Side-chain replacements in a minibinder against a DUF11 protein

The target is a DUF11 domain-containing protein from Micrococcaceae.

Target sequence: MDIRRPRPLLKLTRALHQKAPLSQGVVFRGLPNWRSALLVRKKNSGHVTLVYGADRSWAIPGDTVIFTAWITNDSGSYLRDVALIPRSFTNEGMETLQYTAEPVQRDLEIALLAPGQSVMRTFSYLVTDSDHLHGGSLVSAMRVSAICRGQKISDEHDALVSLSGTRRDWLFEATSRQRKNS

Starting binder sequence: DEILYLFLFAESEDGEPYELEAVIRAPLPPEGILKIIDRLYEIIENGDLSEGEKEFLRSIIEELYEVYEEVASQ

Structure prediction before any mutation:
């Protein structure tokens, strides 16, 4: 149901200003639905940084969700043996899910990442009726590891997609649910 | 310390996302909001973007100004 969207960014301003969790980020989708922007608040590690998020904050069965990992070298040095490692992918039934499409294993590995360089990898998932039956969220957890100046370093980030099935006042619901679930 | 990251991407006809511009990094609000807006204006003026891409960025800028105005009124 597409009720005239209120000015949701005002409520989002409070979430961002009060440092509420933005585990899934804020998604702006263009018109037509082929452009997107993802705004995420995340710790800059000073070495390897993983930002992982979905192209939407909520989904229903039949939707394909695209999860995108951005790996950024914030260290000032070359990073070696960078690896993107899927940690888990679950619904509220605690089922282990399989991505509909994912990078081949070789593409999860990056031999060398120059200072300031970023790379992007995507995973997709077709939401099922079983996912929706459980409610709650899909949770995709991701980790990156690398070697910096001979030292092993890592970062992690989870992406969440709501499965409420109810079109929501996204700002109000997002703020309320994050506060209740923390 | 946390910062803001803004990623801009588009989907190809095949549904494959690609980066529209390099990732934008900024401080947390309120300061970071203005820095992101400035960078988006720069991309609009200096980038080789289609009008649809420019309109998309302008819509983001407008939403971010509303965020900034909310914070500034506190």
């Amino acid at each position: 149901m597409d009720i005239r969207r209120p000015r949701p960014l005002l409520k989002l301003t409070r979430a961002l200003h009060q440092k509420a969790p933005l585990s899934q980020g804020v998604v702006f989708r263009g018109l037509p639905n082929w452009r997107s922007a993802l705004l995420v608040r995340k710790k800059n590690s000073g070495h390897v940084t993983l930002v992982y998020g979905a192209d939407r904050s909520w989904a229903i069965p039949g939707d394909t969700v695209i999860f995108t990992a951005w790996i950024t070298n914030d260290s000032g040095s070359y990073l070696r043996d960078v690896a993107l490692i899927p940690r888990s992918f679950t619904n509220e039934g605690m089922e282990t899910l399989q991505y509909t499409a994912e990078p081949v294993q070789r593409d999860l590995e990056i031999a060398l990442l120059a200072p300031g360089q970023s790379v992007m990898r995507t995973f997709s998932y077709l939401v099922t009726d079983s996912d929706h039956l459980h409610g709650g969220s899909l949770v995709s957890a991701m980790r990156v590891s690398a070697i910096c100046r001979g030292q092993k370093i890592s970062d992690e980030h989870d992406a969440l997609v709501s499965l409420s099935g109810t079109r929501r006042d996204w700002l109000f619901e997002a703020t309320s649910r994050q506060r209740k679930n923390s | 310390d946390e910062i803001l990251y803004l990623f801009l991407f588009a989907e190809s006809e095949d549904g494959e996302p690609y980066e529209l511009e390099a990732v934008i990094r900024a401080p947390l609000p309120p300061e970071g909001i203005l820095k992101i807006i400035d960078r988006l204006y720069e991309i609009i003026e200096n980038g080789d973007l289609s009008e649809g891409e420019k309109e998309f960025l302008r819509s983001i800028i407008e939403e971010l100004y509303e965020v900034y105005e909310e914070v500034a009124s506190q």

All structures and effects on binding described here are computed predictions, not measurements.

With F7->D, the predicted affinity of the binder for the target falls sharply. In the starting design, our baseline, F7 lies in the binder's first strand, hydrogen bonds through its backbone to target L38, and rests its ring against target V51 and W70. The variant cannot be placed on the target with any confidence. Aspartate is short, charged and a poor strand former, so it probably suits neither this nonpolar patch nor the backbone pairing.

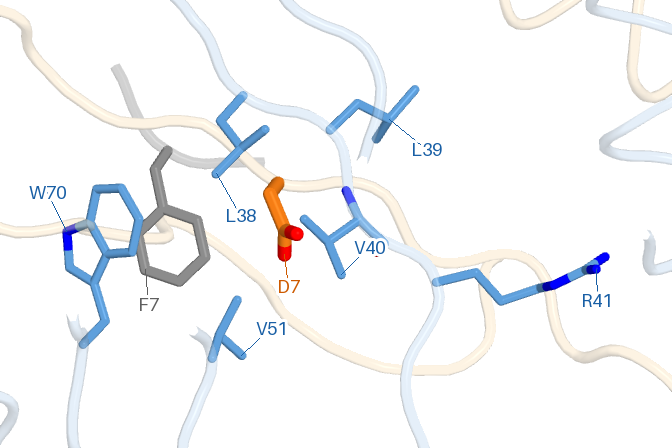
F7->D laid onto the earlier pose near target L38, V51 and W70, with the old side chain gray, the new one orange and target residues blue, as in all the close-ups. In every panel, a dashed line is a polar contact in that particular model; a bond that most other predictions lack is treated as absent in the text.

The modelled interaction between the target and the I3->T variant suffers. Binder I3, early in the same strand, makes a backbone hydrogen bond to target K42 and leans on target N44. Threonine keeps the bond but loses the side-chain contact. Both residues are beta-branched, so the cost may come from putting a hydroxyl where there was only hydrocarbon. We keep I3.

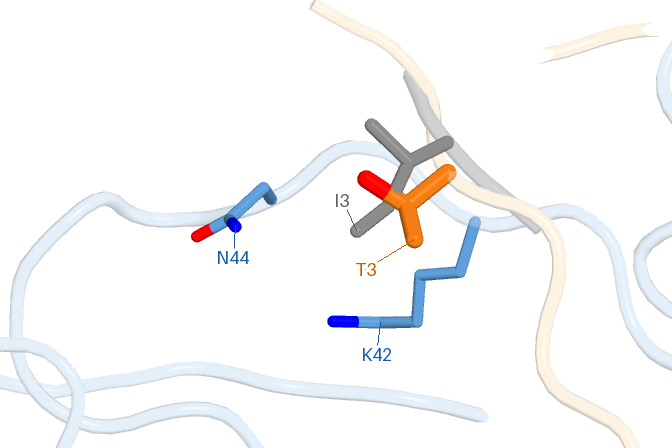
I3->T with target K42 and N44.

The replacement E11->K is predicted to enhance affinity. Binder E11, in the loop after the first strand, lies against target W34 but also near the like charge of target D55. Lysine preserves the packing and backbone bond with W34 and adds a hydrogen bond to the backbone of target N33. The pose shifts, bringing binder V23 onto target W70. Relief of charge repulsion plausibly contributes, and this variant becomes the baseline.

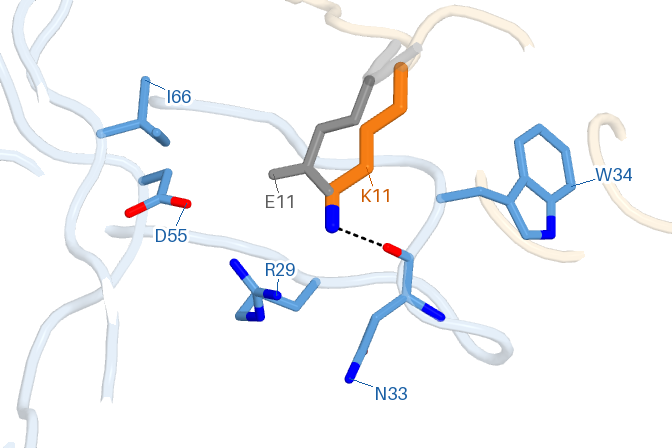
E11->K with target N33, W34 and D55.

A binder with I3->T, L4->F and Y18->E is a far weaker predicted hit than the baseline. T3 again lacks the contact with target N44. In the first strand, position 4 moves from target R41 to L16 and L39, while loop position 18 gives up target D55 and I66. The pose changes, and binder F56 loses target F28 and A37. I3->T is already unfavorable alone, but we cannot apportion this larger loss, and none of the replacements is kept.

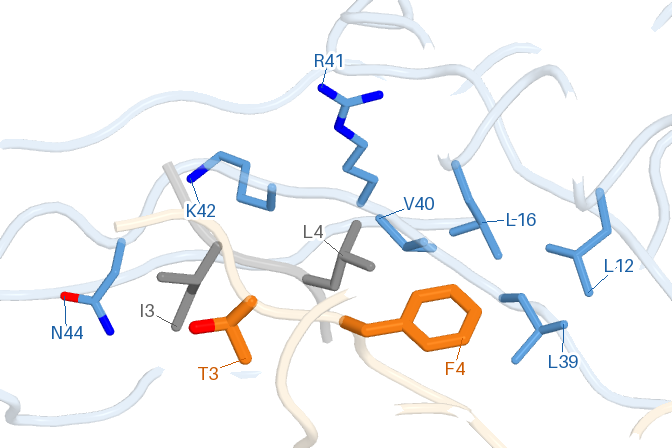
L4->F and I3->T with target L16, L39, R41, K42 and N44.

If the binder is edited by A22->R, P29->T and G52->E, it is expected to bind the target more strongly. Position 22 in the second strand and position 29 in a loop have no steady target contact before or after. Position 52, in the second helix, goes from grazing target W34 to grazing L31 as well. These contacts do not explain the gain. It may arise from a shift in pose that brings binder L4 and L64 onto target L39, and binder V67 onto target L22. All three replacements enter the baseline, with none credited individually.

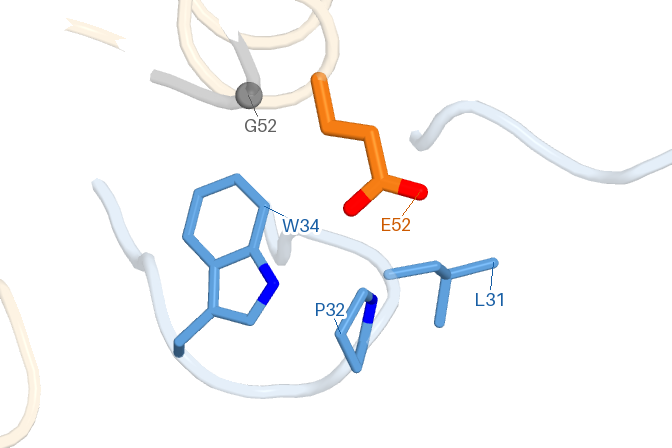
G52->E with target L31, P32 and W34.

Summed up in a word, the prediction for F7->W is worse. Tryptophan retains the phenylalanine's backbone bond and its contacts with target L38, V51 and W70, and also reaches target T68. However, binder F9 loses T68 and binder V67 loses target L22. The larger ring may displace its neighbors. Taken with F7->D, this suggests that both size and nonpolar character matter here, and F7 stays.

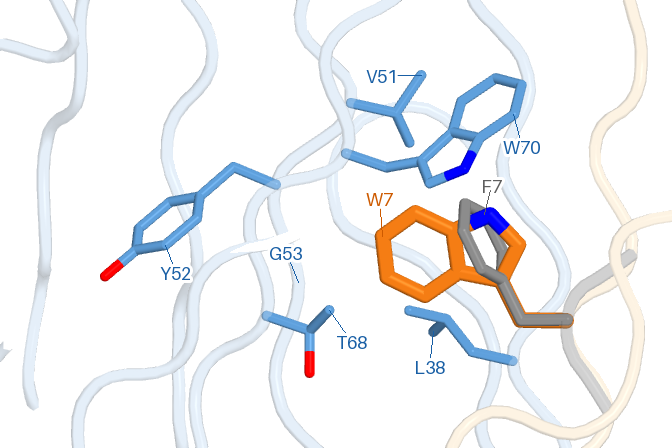
F7->W with target L38, V51, T68 and W70.

With I3->T, A10->Y and E53->I, predicted affinity drops. This time T3 hydrogen bonds to target N44, and binder loop position 10 trades target R35 for W34. In the second helix, binder E53 has a salt bridge to R35 and packs against both R35 and W34, whereas isoleucine keeps only the R35 packing. The missing charge pair is a plausible cost, but I3->T could also account for the decline. The baseline is unchanged.

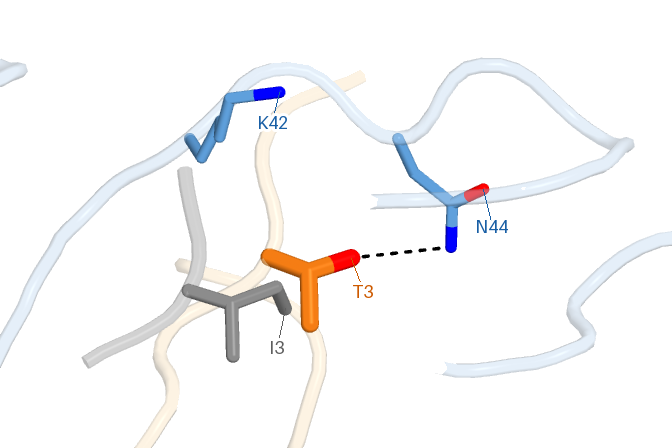
I3->T with target K42 and N44.

The computed interaction between the target and the I60->E variant suffers badly. Binder I60, in the second helix, sits against the ring of target F28. Glutamate lies against target A37 instead, the pose moves, and binder I3 and Y5 lose their packing on target N44 and K42. A carboxylate is costly to strip of water, which probably makes it a poor fit for this hydrophobic surface. We retain I60.

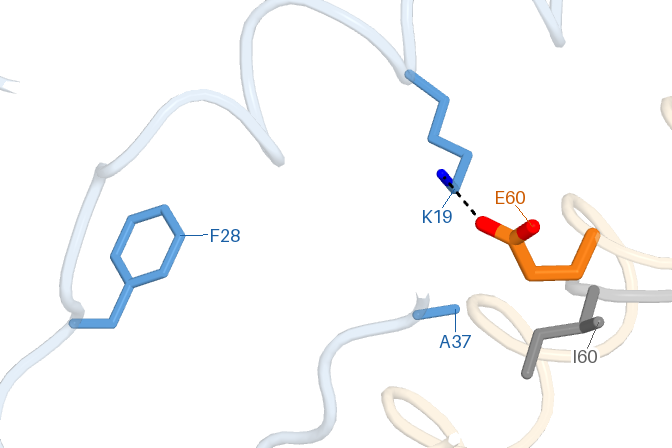
I60->E with target K19, F28 and A37.

The combination of L6->M, E53->Y and Y65->L is predicted to reduce affinity greatly. In the binder's first strand, methionine touches target L39 just as leucine does. Y53 stays against target R35 but cannot form the salt bridge, and position 65, further along the second helix, loses its contact with target R5. The pose shifts, taking binder L64 off L39 and binder V67 off target L22. No single cause can be separated out, and the set is discarded.

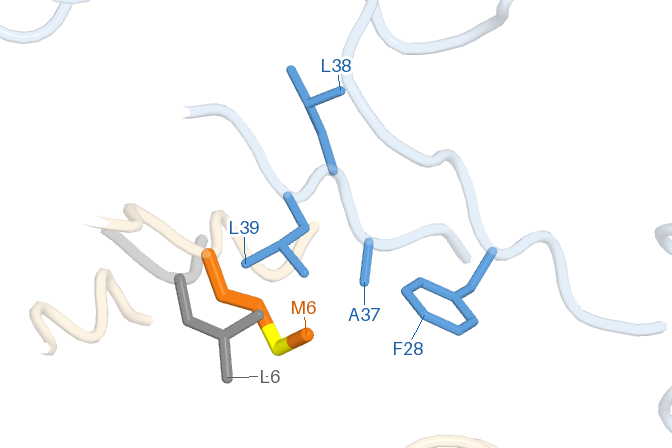
L6->M with target F28, A37, L38 and L39.

A binder with L4->F alone is a much weaker predicted hit than the baseline. Binder L4 fits against target L39 and R41. Phenylalanine keeps both and adds target L16, but the binder resettles, and its Y5, L64 and V67 lose target K42, L39 and L22, respectively. The ring seems too bulky for the original arrangement, which may also help explain the earlier variant containing it. Notice that an added local contact can accompany a poorer interface. L4 stays.

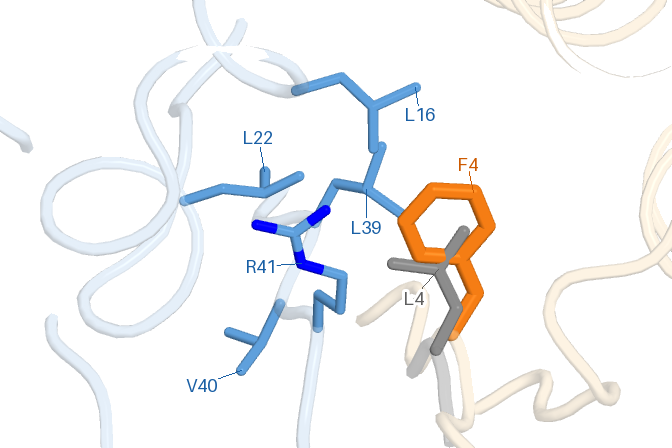
L4->F with target L16, L22, L39 and R41.

If the binder carries L4->H, Y5->M and E53->L, it is expected to bind far less strongly. In the baseline, L4 contacts target L39 and R41, Y5 pairs with the backbone of target V40 and packs against K42 and V51, and E53 forms its salt bridge with target R35. The variant has no reliable docked structure, so we cannot read new contacts. A polar ring at 4, a lost aromatic at 5 and a lost charge at 53 could each contribute. None is adopted.

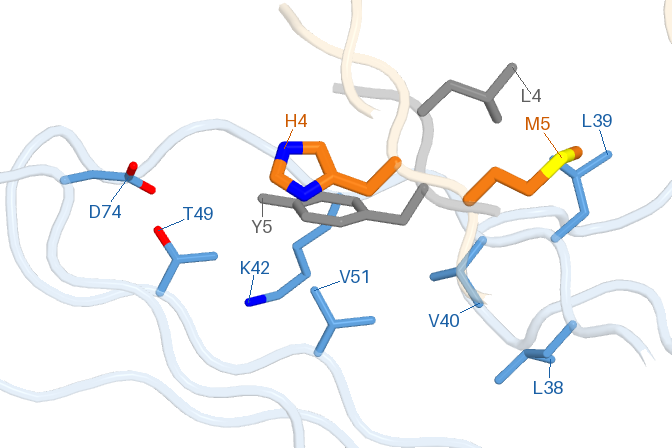
Y5->M and L4->H laid onto the earlier pose, with target L39, V40, K42 and V51.

In a word, the predicted effect of V67->N is neutral. Binder V67, late in the second helix, rests on target L22, while asparagine only brushes L22 and L39. New contacts appear elsewhere, including a salt bridge from binder E45 to target R5. Either these compensate or the valine contact is worth little. The baseline keeps V67.

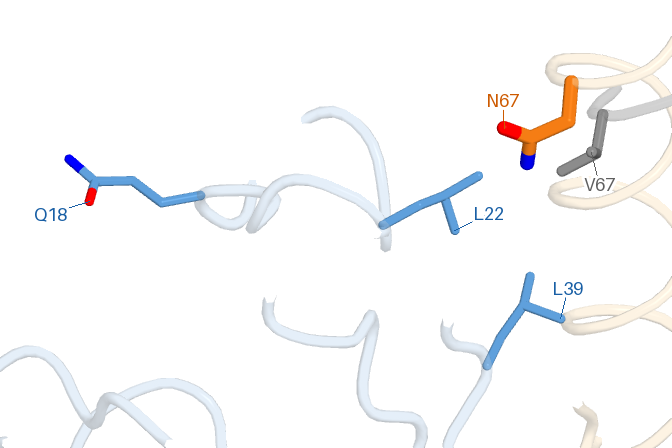
V67->N with target Q18, L22 and L39.

With L20->M, E21->V and E70->Y, the modelled affinity declines. Binder loop position 20 loses target W70 and M120, and position 21, in the second strand, exchanges a salt bridge with target R35 for packing on M120. Near the end of the second helix, Y70 makes new contacts with target T13, L16 and H17, including a hydrogen bond to H17. The pose shifts, and binder I60 leaves target F28. The new patch apparently does not repay these losses, and the variant is set aside.

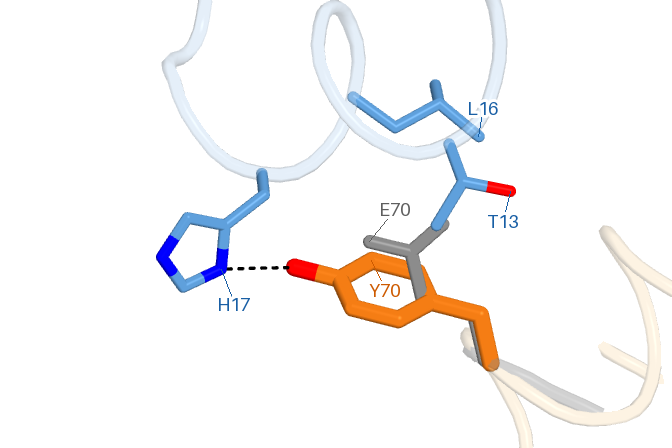
E70->Y with target T13, L16 and H17, the old binder laid onto the new pose.

The predicted interaction between the target and the L8->Y variant is essentially unaffected. Binder L8 is in the first strand but makes only glancing contact with target S36 and A37. Tyrosine packs against target R35 and hydrogen bonds to it, while binder A10 loses its own contact with R35. This may amount to an even exchange, and L8 remains.

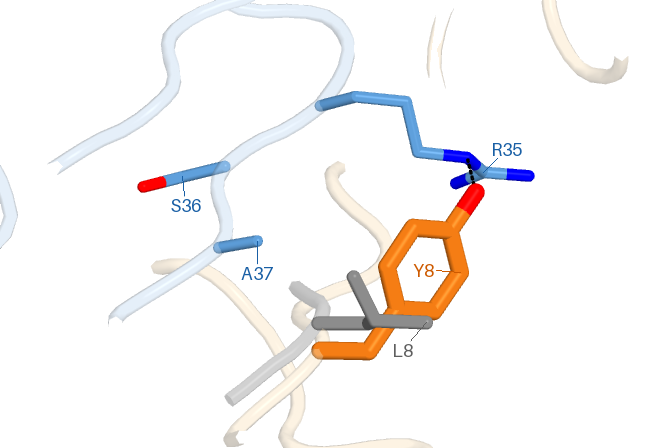
L8->Y with target R35, S36 and A37.

The replacement L8->F is predicted to be affinity-neutral. Phenylalanine makes firmer contact with target A37 than leucine does, but binder F9 loses its packing on target S36, and binder A10 and E53 lose theirs on R35. Position 8 thus appears to accommodate either aromatic ring without profiting from it. The baseline stands.

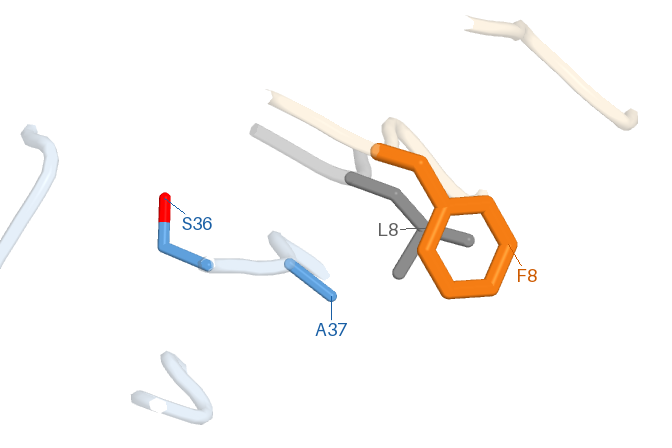
L8->F with target S36 and A37.

A binder with Y18->P is a stronger predicted hit than the baseline. Binder Y18, in the loop between the strands, hydrogen bonds to target R29 and packs against W34, S36 and D55. Proline gives these up and only skims target I66 and M120. Yet binder D14 now forms salt bridges with target R29 and R56, and binder P17 meets target T122. Proline restricts the backbone, so we may infer that it favors a loop shape that presents D14 to the arginines. This variant becomes the baseline.

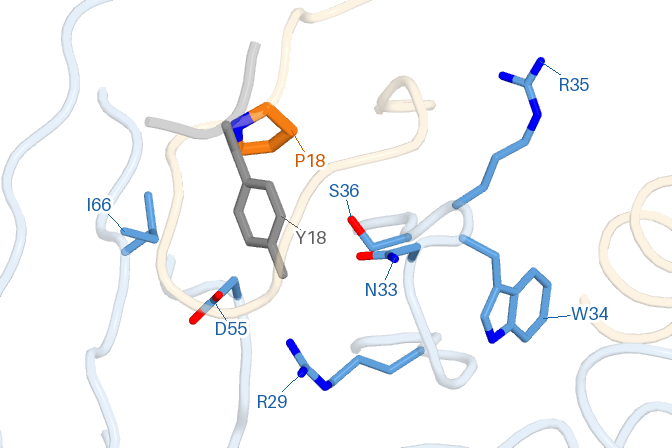
Y18->P with target R29, W34, S36, D55 and I66.

If the binder is edited by I3->V, it is expected to bind about as strongly. Valine keeps the backbone bond to target K42 and, like threonine in the lone I3->T variant, loses the packing on target N44. That contact therefore seems dispensable. Valine and threonine are close in shape, which points to polarity as threonine's problem, although the baselines differ. We keep I3.

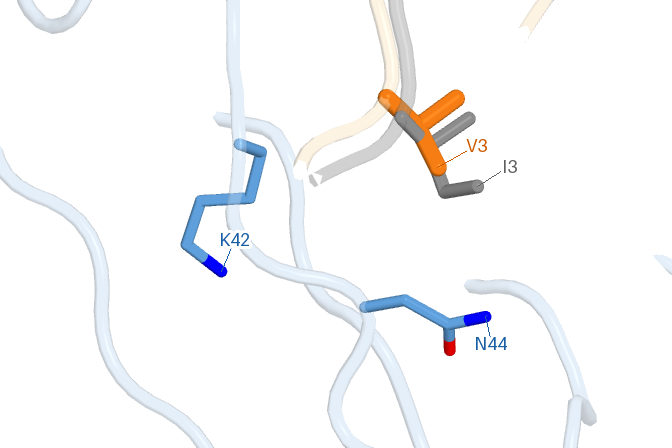
I3->V with target K42 and N44.

The one-word prediction for E13->A is worse. Binder E13, also in the loop between the strands, scarcely reaches target N33, and alanine has no steady contact. The more telling change is next door, where binder D14 loses its salt bridges to target R29 and R56, and at binder P17, which leaves target I66. E13 may support the loop's position indirectly, and it is retained.

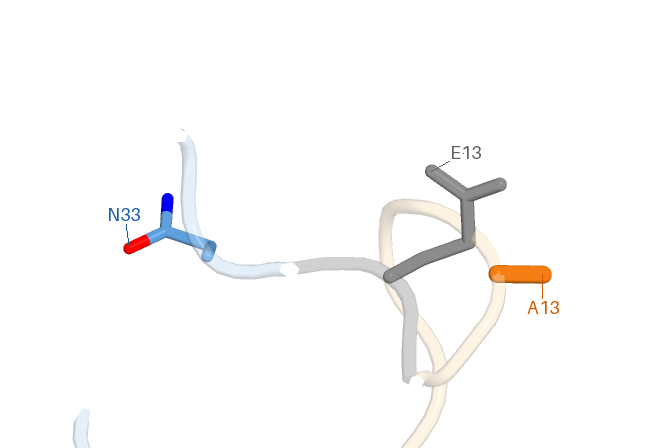
E13->A with target N33.

The best design overall is therefore the baseline carrying E11->K, Y18->P, A22->R, P29->T and G52->E. Its interface is modelled with confidence, and it is predicted to bind far better than the starting design.

Final binder sequence: DEILYLFLFAKSEDGEPPELERVIRAPLTPEGILKIIDRLYEIIENGDLSEEEKEFLRSIIEELYEVYEEVASQ

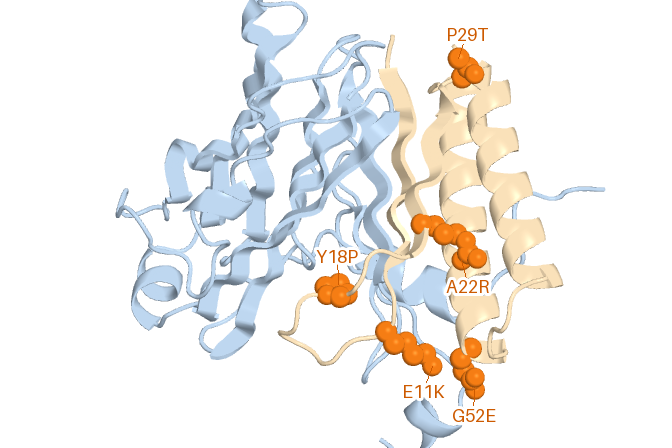
The whole final complex, with the target pale blue, the binder pale orange and the side chains that differ from the start as orange spheres.

The predictions favor a binder whose first strand pairs with the target backbone at S36, L38, V40 and K42, through binder positions 9, 7, 5 and 3. Along it they prefer isoleucine or valine at 3, leucine at 4 against target L39 and R41, and phenylalanine at 7 against target V51 and W70. In the second helix they favor nonpolar I60 against target F28, beside the broad contacts of binder F56, which is never varied. Positions 8 and 67 tolerate the replacements tried.

In the loop between the strands, the predictions favor lysine at 11 near target N33 and W34, along with glutamate at 13 and proline at 18, which appear to help binder D14 reach target R29 and R56. Keeping binder E21 and E53 paired with target R35 looks prudent, though neither is replaced alone. The predictions disfavor acidic side chains at 7, 11 and 60, threonine at 3, and extra bulk at 4 or 7, even where the larger side chain touches more of the target.